# Substitutions in a minibinder against a Helicobacter DUF493 domain-containing protein

The target is a DUF493 domain-containing protein from Helicobacter.

Target sequence: MQHIEGKPDITYPCQWEYRIVGEKQHRIEEIVGDIMQKPYYLEVKNHSSGGRFVSMHLSTMVDSEEERNEIFSKLANHKEIKMVI

Starting binder: MNLFLAIIEGMKRFVKSEEFRDLVERAEEIIRQVRAGELDEDETLEKIMDLVRDIHKTMGPGYLQDFRYEMRPYIKEDESEEDSGKLRIFVN

Predicted starting complex, target first:
């Protein structure tokens, strides 16, 4: 496998998973509900040991790279979402 | 936490571009500080958040997603869910 310089060969539609970090679980749930236009799974993975952060797993079917990145950007640009990968 | 650290660790092993050297060096320092016990988890996450923001800015929204996908055979299950039974929400 080459270093990350090449694009992966992803076949759409496919199930895609995002990991979302924020401070308030209920806010992440509301934000995801506002962003998503199709069915999805959302579940808690962890809380940080200090309790300040929660990590959540979002899974949904994406029809294209454009849709995948659109969802990603909406999540990542929200002020109450601290991190998405 | 372990997912984020695994991704960052994978980056340092597979990235050769000079363009990304500074990002990789920052990742290496975070890992060193964690292993030395210099950071608690909240401090670690804050540093990872700053690094991830700069990766998104430098490389665009698809980069870490593609990287995580490419690295999935190499990422250890230390991010596995403990029999969680966590809340799951279906809408629409």
């Amino acid at each position: 496998m080459q270093h990350i310089e090449g694009k992966p060969d992803i076949t759409y539609p496919c199930q895609w998973e995002y990991r979302i970090v924020g401070e308030k679980q209920h806010r992440i749930e509301e934000i995801v509900g506002d962003i998503m236009q199709k069915p999805y799974y959302l579940e808690v993975k962890n809380h940080s040991s200090g309790g300040r952060f929660v990590s959540m797993h979002l899974s949904t079917m994406v029809d294209s790279e454009e849709e995948r990145n659109e969802i990603f950007s909406k999540l990542a640009n929200h002020k109450e979402i601290k991190m998405v990968i | 936490m372990n997912l984020f650290l695994a991704i960052i660790e994978g980056m340092k092993r597979f990235v050769k571009s000079e363009e990304f050297r500074d990002l990789v060096e920052r990742a290496e320092e975070i890992i060193r500080q964690v292993r030395a016990g210099e950071l608690d988890e909240d401090e670690t996450l804050e540093k990872i958040m700053d690094l991830v923001r700069d990766i998104h800015k430098t490389m665009g929204p698809g980069y870490l997603q593609d990287f995580r996908y490419e690295m999935r055979p190499y990422i250890k299950e230390d991010e596995s869910e403990e029999d969680s039974g966590k809340l799951r929400i279906f809408v629409n």

All structures and effects on binding here are computed, not measured, and reflect how favorably a prediction rates each interface.

## L64W and Y69L

Both substitutions lie in the binder's fourth helix, where L64 grazes target I85 and Y69 packs against target P8, I10 and W16. The predicted effect is strongly negative. L69 keeps the tyrosine's partners and W64 packs on target F72 and I85, but binder L3 and F4 lose target R19, and F4 also loses target V21. The bulky tryptophan may displace the first helix, although either substitution could be responsible.

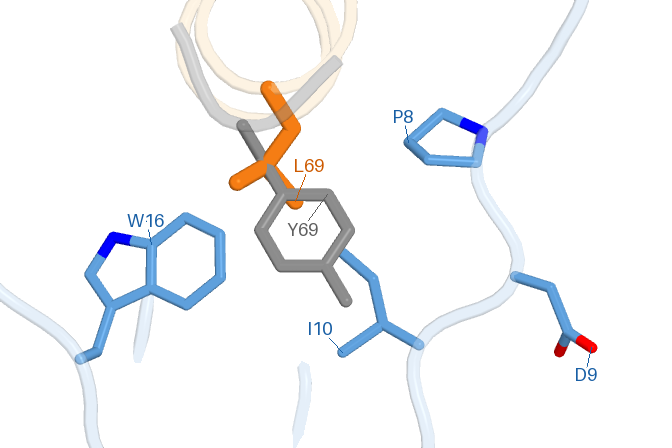
Y69L beside target P8, D9, I10 and W16, with the old side chain in gray, the new one in orange and target residues in blue. In every panel, a dashed line is a polar contact in that particular model; the text counts only contacts that most of the models share.

## L45V and K86R

Binder L45, in the third helix, rests on target F53, while K86, in the strand, has no steady target partner. Together the substitutions are expected to hurt. V45 still meets F53, R86 only brushes target E43, and binder E81 leaves target K45. The shorter valine may cover the aromatic ring less well, but its effect is not isolated.

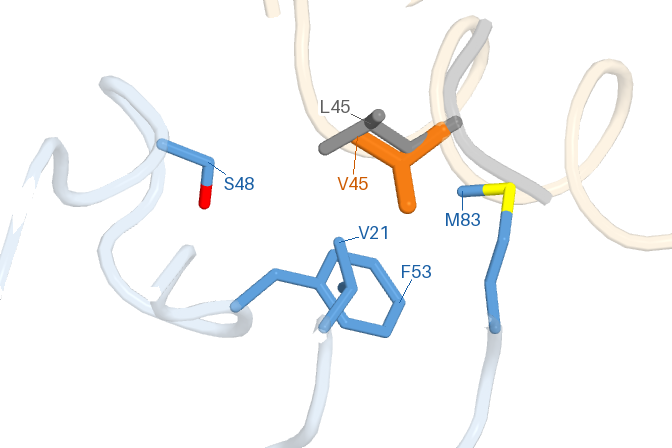
L45V with target V21, S48, F53 and M83.

## E41R

In the binder's third helix, E41 packs on target S48 and hydrogen-bonds to the side chain and backbone of target S49. Arginine brings a predicted loss. It gives up those contacts and bonds to target N46 instead. The serine loop probably prefers a hydrogen-bond acceptor to a long, positively charged donor.

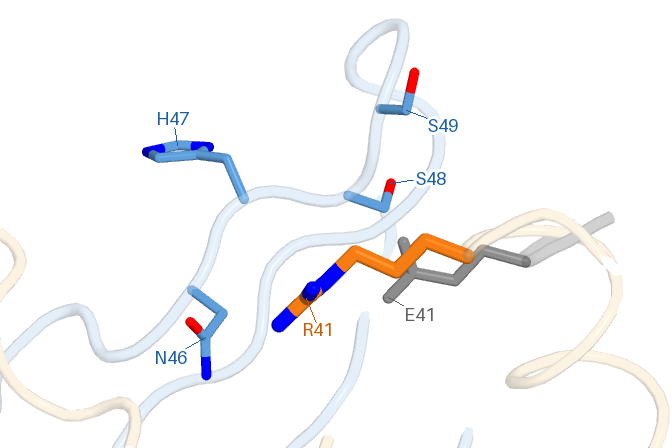
E41R with target N46, H47, S48 and S49.

## F20A

F20 sits in the binder's second helix and makes no steady contact with the target. Replacing it with alanine is expected to help, and this design becomes the parent. A20 has no steady contact either, but binder F14 now packs on target I4, and binder E41 on target S49. The benefit seems indirect, perhaps because removing a large ring lets the helices settle differently.

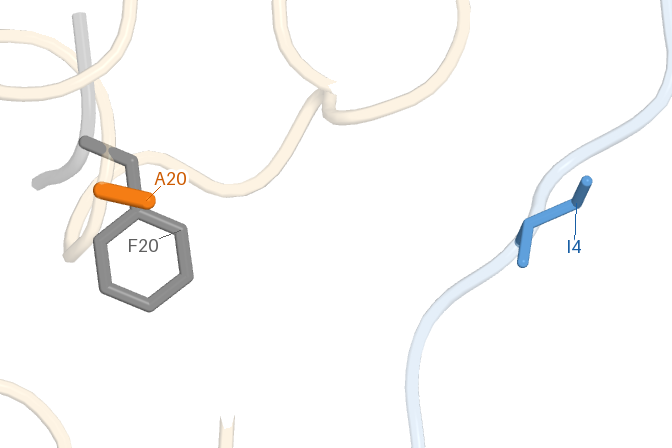
F20A with target I4.

## Y74H

Y74, in the binder's fourth helix, lightly touches target Q2 and I4. The predicted effect of histidine is negative. H74 has no steady target contact, though binder D42 picks up target G50. The smaller, more polar ring may fall short of the target's N-terminus, but such light contacts explain little.

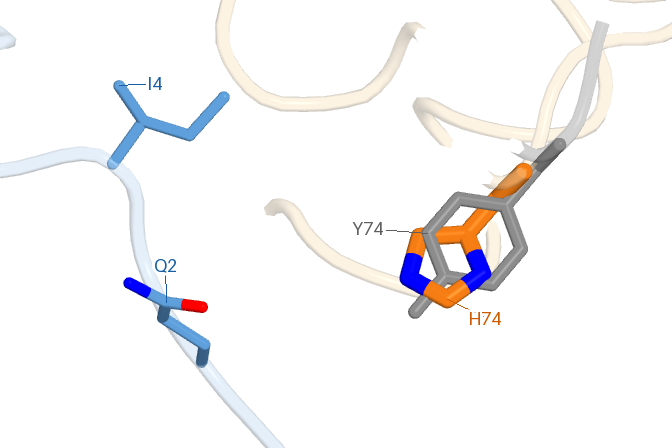
Y74H with target Q2 and I4.

## F90N

Near the binder's C-terminus, F90 packs on target Y40 and shares a backbone hydrogen bond with it. With asparagine, predicted binding is essentially unchanged, and the parent is kept. N90 holds neither contact, which suggests that this peripheral attachment is dispensable.

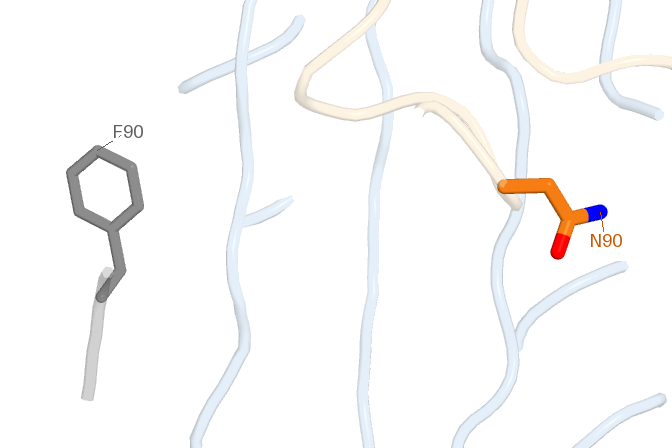
F90N, with the old binder laid onto the new pose and no target residue near enough to draw.

## M1D and D66A

Binder M1 just reaches target N46. D66, in the fourth helix, forms salt bridges with target K7 and R68 and packs on target P8, close to the like charge of target E65. The pair produces a large predicted loss. D1 gains a salt bridge to target R19 and hydrogen bonds to target N46 and S55, but A66 keeps only P8, and binder F14 leaves target I4. The lost salt bridges plausibly outweigh the new bonds at the flexible terminus.

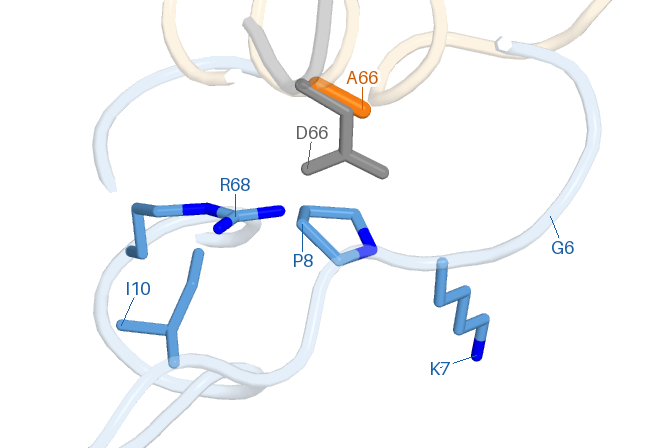
D66A with target G6, K7, P8, I10 and R68.

## D42K and D66E

Binder D42, in the third helix, hydrogen-bonds to target S48 and packs on target F53; binder D66 bridges target K7 and R68. This combination is expected to hurt badly. E66 preserves the salt bridges, whereas K42 loses the aspartate's contacts and puts a positive charge beside target R52. Binder E46 also lets go of R52 and F53. Repulsion from the lysine is a likely cause, though the longer acid at 66 may contribute.

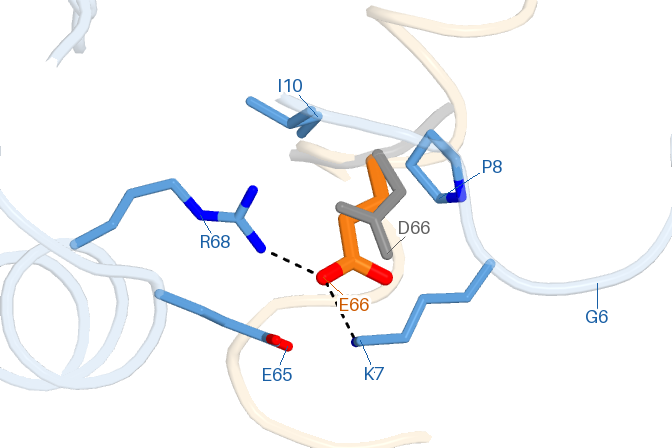
D66E with target G6, K7, P8, I10, E65 and R68.

## D66A and D78S

Each substitution removes an acid from the binder: D66 pairs with target K7 and R68, and D78, in a loop, with target R19. The predicted effect is sharply negative. S78 has no steady contact, but binder E79 takes over the bridge to R19. A66 retains only target P8, and binder Q65 stops packing on target R68. Since only the loop's salt bridge is replaced, D66A is the stronger suspect.

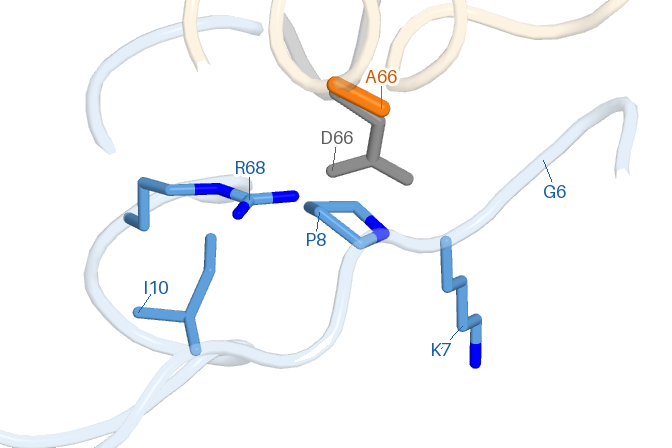
D66A with target G6, K7, P8, I10 and R68.

## D66W

Here binder D66, the partner of target K7 and R68, is changed alone. A large loss is predicted. W66 packs on target I4 and P8 but cannot form salt bridges. The pose shifts, and binder F4 comes away from target R19, V21 and M83. Hydrophobic bulk appears to be a poor replacement for a small acid between basic residues.

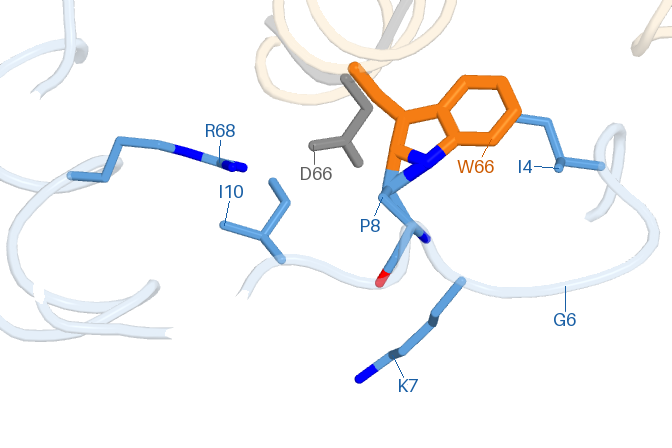
D66W with target I4, G6, K7, P8, I10 and R68.

## K16E and Q65D

Binder K16, in a loop, packs on target H3. Q65, in the fourth helix, hydrogen-bonds to target W16, R68 and N69 and packs against R68 and F72. The substitutions are expected to hurt severely. The binder no longer has a reliable modelled position, so no new contacts can be assigned. Aspartate is shorter than glutamine and lacks its donor group, which could break that network, but the charge reversal at 16 may also matter.

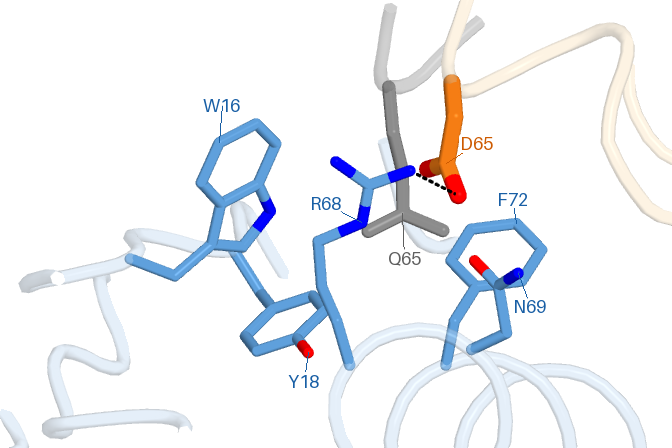
Q65D with target W16, Y18, R68, N69 and F72.

## E41F

In the parent, binder E41 lies against target S48 and S49 and hydrogen-bonds to S49. Phenylalanine gives a large predicted loss. Its ring only skims S49, and binder M49 loses target V21. Like arginine, it cannot take the carboxylate's place as an acceptor, which probably explains why both suit this loop poorly.

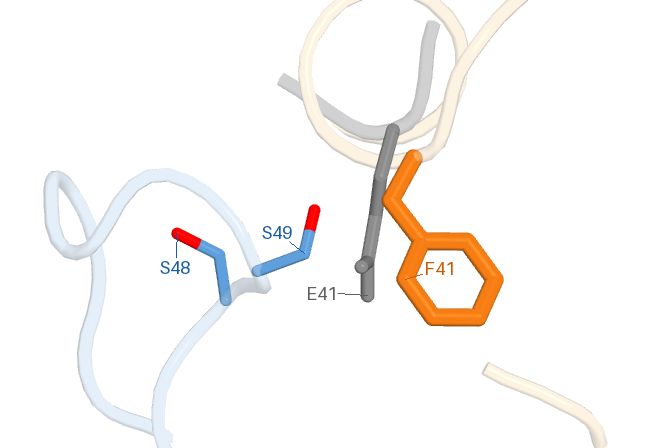
E41F with target S48 and S49.

## Q65D and F90M

Binder Q65 hydrogen-bonds to target W16, R68 and N69, and binder F90 holds target Y40. The predicted effect is strongly negative. D65 packs on W16 and forms a salt bridge with R68 in place of the glutamine's network, while M90 has no steady partner. The pose shifts, taking binder F4 off target R19 and V21 and binder I48 off target M83. Because F90N sheds the Y40 contacts without a predicted cost, Q65D is the likelier cause.

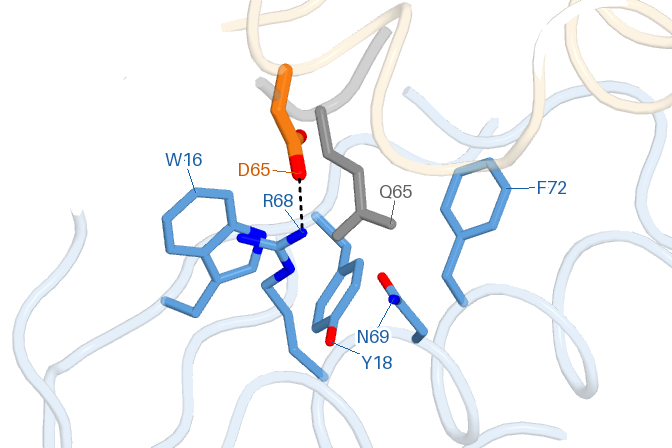
Q65D with target W16, Y18, R68, N69 and F72.

## E41Q and R68M

Binder E41 grips the target's serine loop. The binder's own R68, in the fourth helix, hydrogen-bonds to the backbone of target E17 and I85 and packs on I85, despite the nearby positive charge of target R19. Changing both is expected to hurt greatly. Q41 keeps the glutamate's contacts, but M68 keeps only the packing, and binder F4 loses target V21. The missing backbone bonds are the more likely explanation, although removing the charge at 41 could add to it.

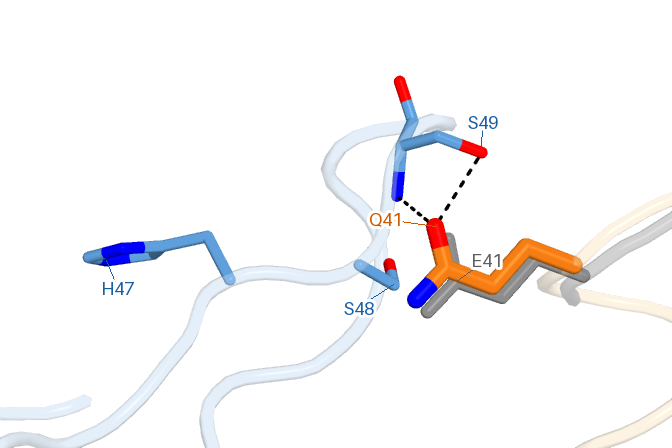
E41Q with target H47, S48 and S49.

## E46Y and Q65D

Binder E46, in the third helix, forms a salt bridge with target R52 and packs on target F53; binder Q65 bonds to target W16, R68 and N69. The result is a large predicted loss, with a placement too uncertain to read contacts from. Tyrosine cannot keep the salt bridge. Still, Q65D fares very poorly alongside each of three different substitutions, which implicates it even though it is not tested alone.

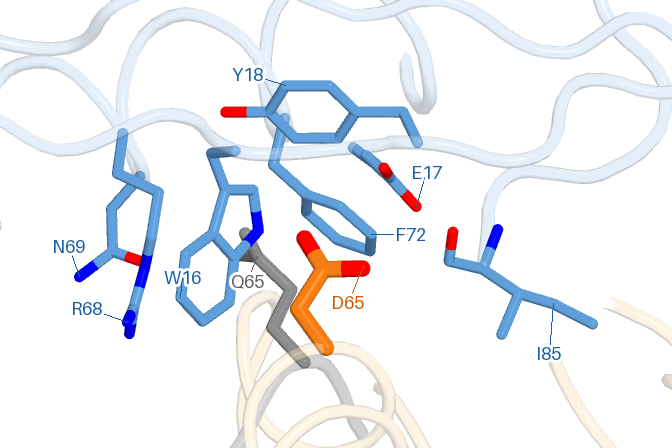
Q65D with target W16, E17, Y18, R68, N69, F72 and I85.

## L3Q

L3, in the binder's first helix, packs against target R19. Glutamine is expected to hurt. Q3 hydrogen-bonds to target R19, S55 and H57, so added bonds do not ensure a better prediction. They may merely replace bonds to water, while the leucine's nonpolar packing is lost.

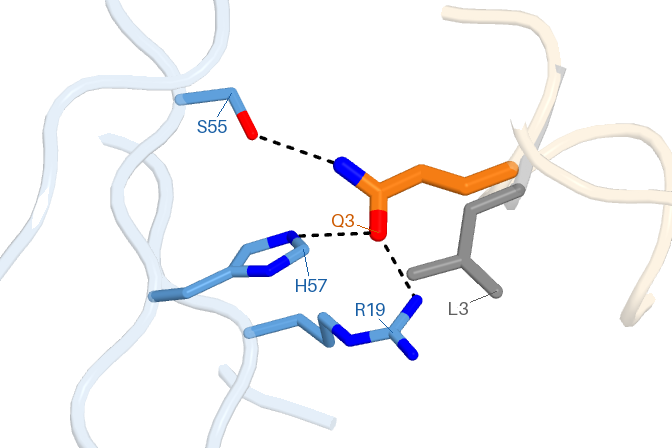
L3Q with target R19, S55 and H57.

## E77D

Binder E77 lies in a loop, in glancing contact with target R19 and K45. The predicted effect of aspartate is neutral, so the parent stands. D77 forms a salt bridge with R19, which may add little because binder D78 already pairs with that arginine in the parent.

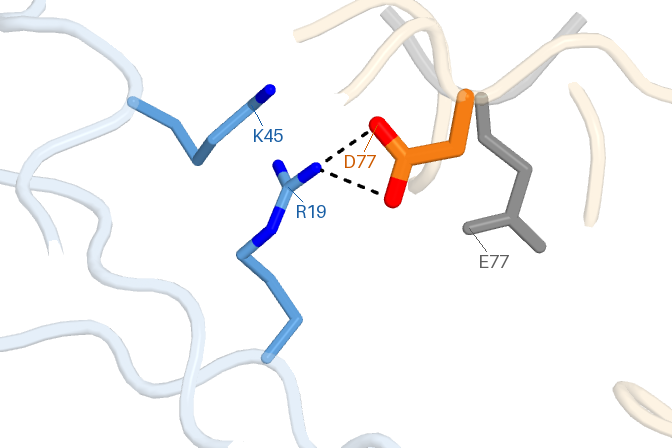
E77D with target R19 and K45.

## M49I and P61I

Binder M49, in the third helix, packs on target V21, F53, K82 and M83. P61, in the loop before the fourth helix, rests on target F72. The pair yields a predicted gain, and both substitutions enter the parent. I49 gives up V21 but keeps the rest, and I61 covers target N69 as well as F72. Binder K86 and R88 also gain backbone hydrogen bonds to target L42 and Y40, respectively. Better helix packing may let these strands pair, but neither isoleucine can be credited alone.

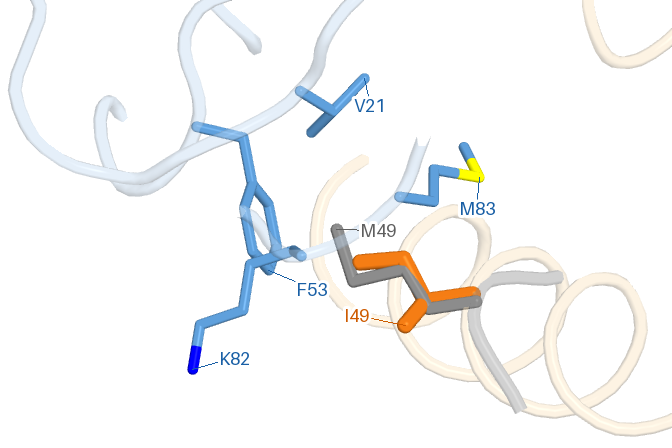
M49I with target V21, F53, K82 and M83.

## F14Y and E41D

F14, in the binder's first helix, packs on target I4, and binder E41 contacts target S48 and S49. The predicted effect is negative. Y14 only grazes target E5, while D41 keeps the bonds to S49 but misses S48. Binder E70 leaves target I4, and the backbone bonds from binder K86 and R88 disappear. The added hydroxyl or the shorter acid could each disturb the fit.

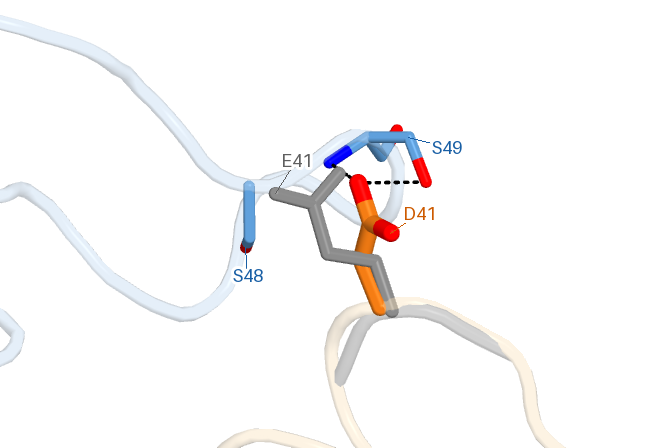
E41D with target S48 and S49.

## What the target asks of a binder

The best design overall carries F20A, M49I and P61I, and is a predicted gain over the start, with a confidently modelled interface.

Final binder: MNLFLAIIEGMKRFVKSEEARDLVERAEEIIRQVRAGELDEDETLEKIIDLVRDIHKTMGIGYLQDFRYEMRPYIKEDESEEDSGKLRIFVN

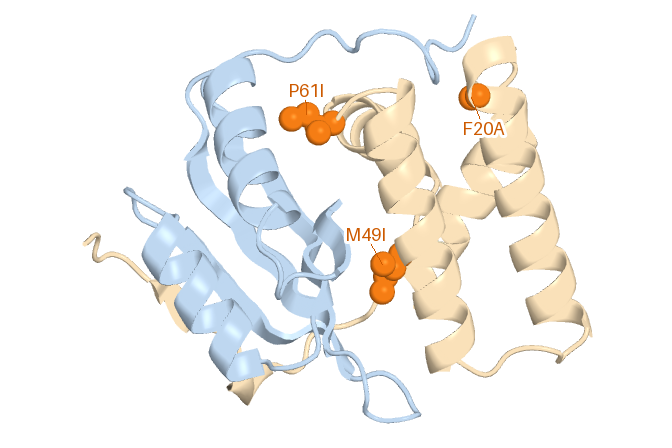
The final complex, with the target in pale blue, the binder in pale orange and the side chains that differ from the start as orange spheres.

The predictions favor specific polar groups on the binder's fourth helix: a small acid at 66 for target K7 and R68, glutamine at 65 for target W16, R68 and N69, and arginine at 68 for the backbone of target E17 and I85. On the third helix they favor an acceptor with glutamate's reach at 41 for target S48 and S49, and acids at 42 and 46 near target R52. Much of this evidence comes from paired substitutions.

Nonpolar side chains carry much of the remaining modelled interface. Binder L3, F4, I7, L45, I48, I49 and V52 cover target R19, V21, F53, M83 and I85, though F4, I7, I48 and V52 are untested. Binder I61 covers target F72, and binder Y69 meets target P8, I10 and W16. A small residue at 20 is favored, apparently indirectly, and positions 77 and 90 tolerate the changes tried.

The predictions argue against arginine or phenylalanine at binder position 41, tryptophan at 66, glutamine at 3 and histidine at 74. Less directly, they disfavor aspartate at 65, alanine at 66, methionine at 68 and a positive charge facing target R52.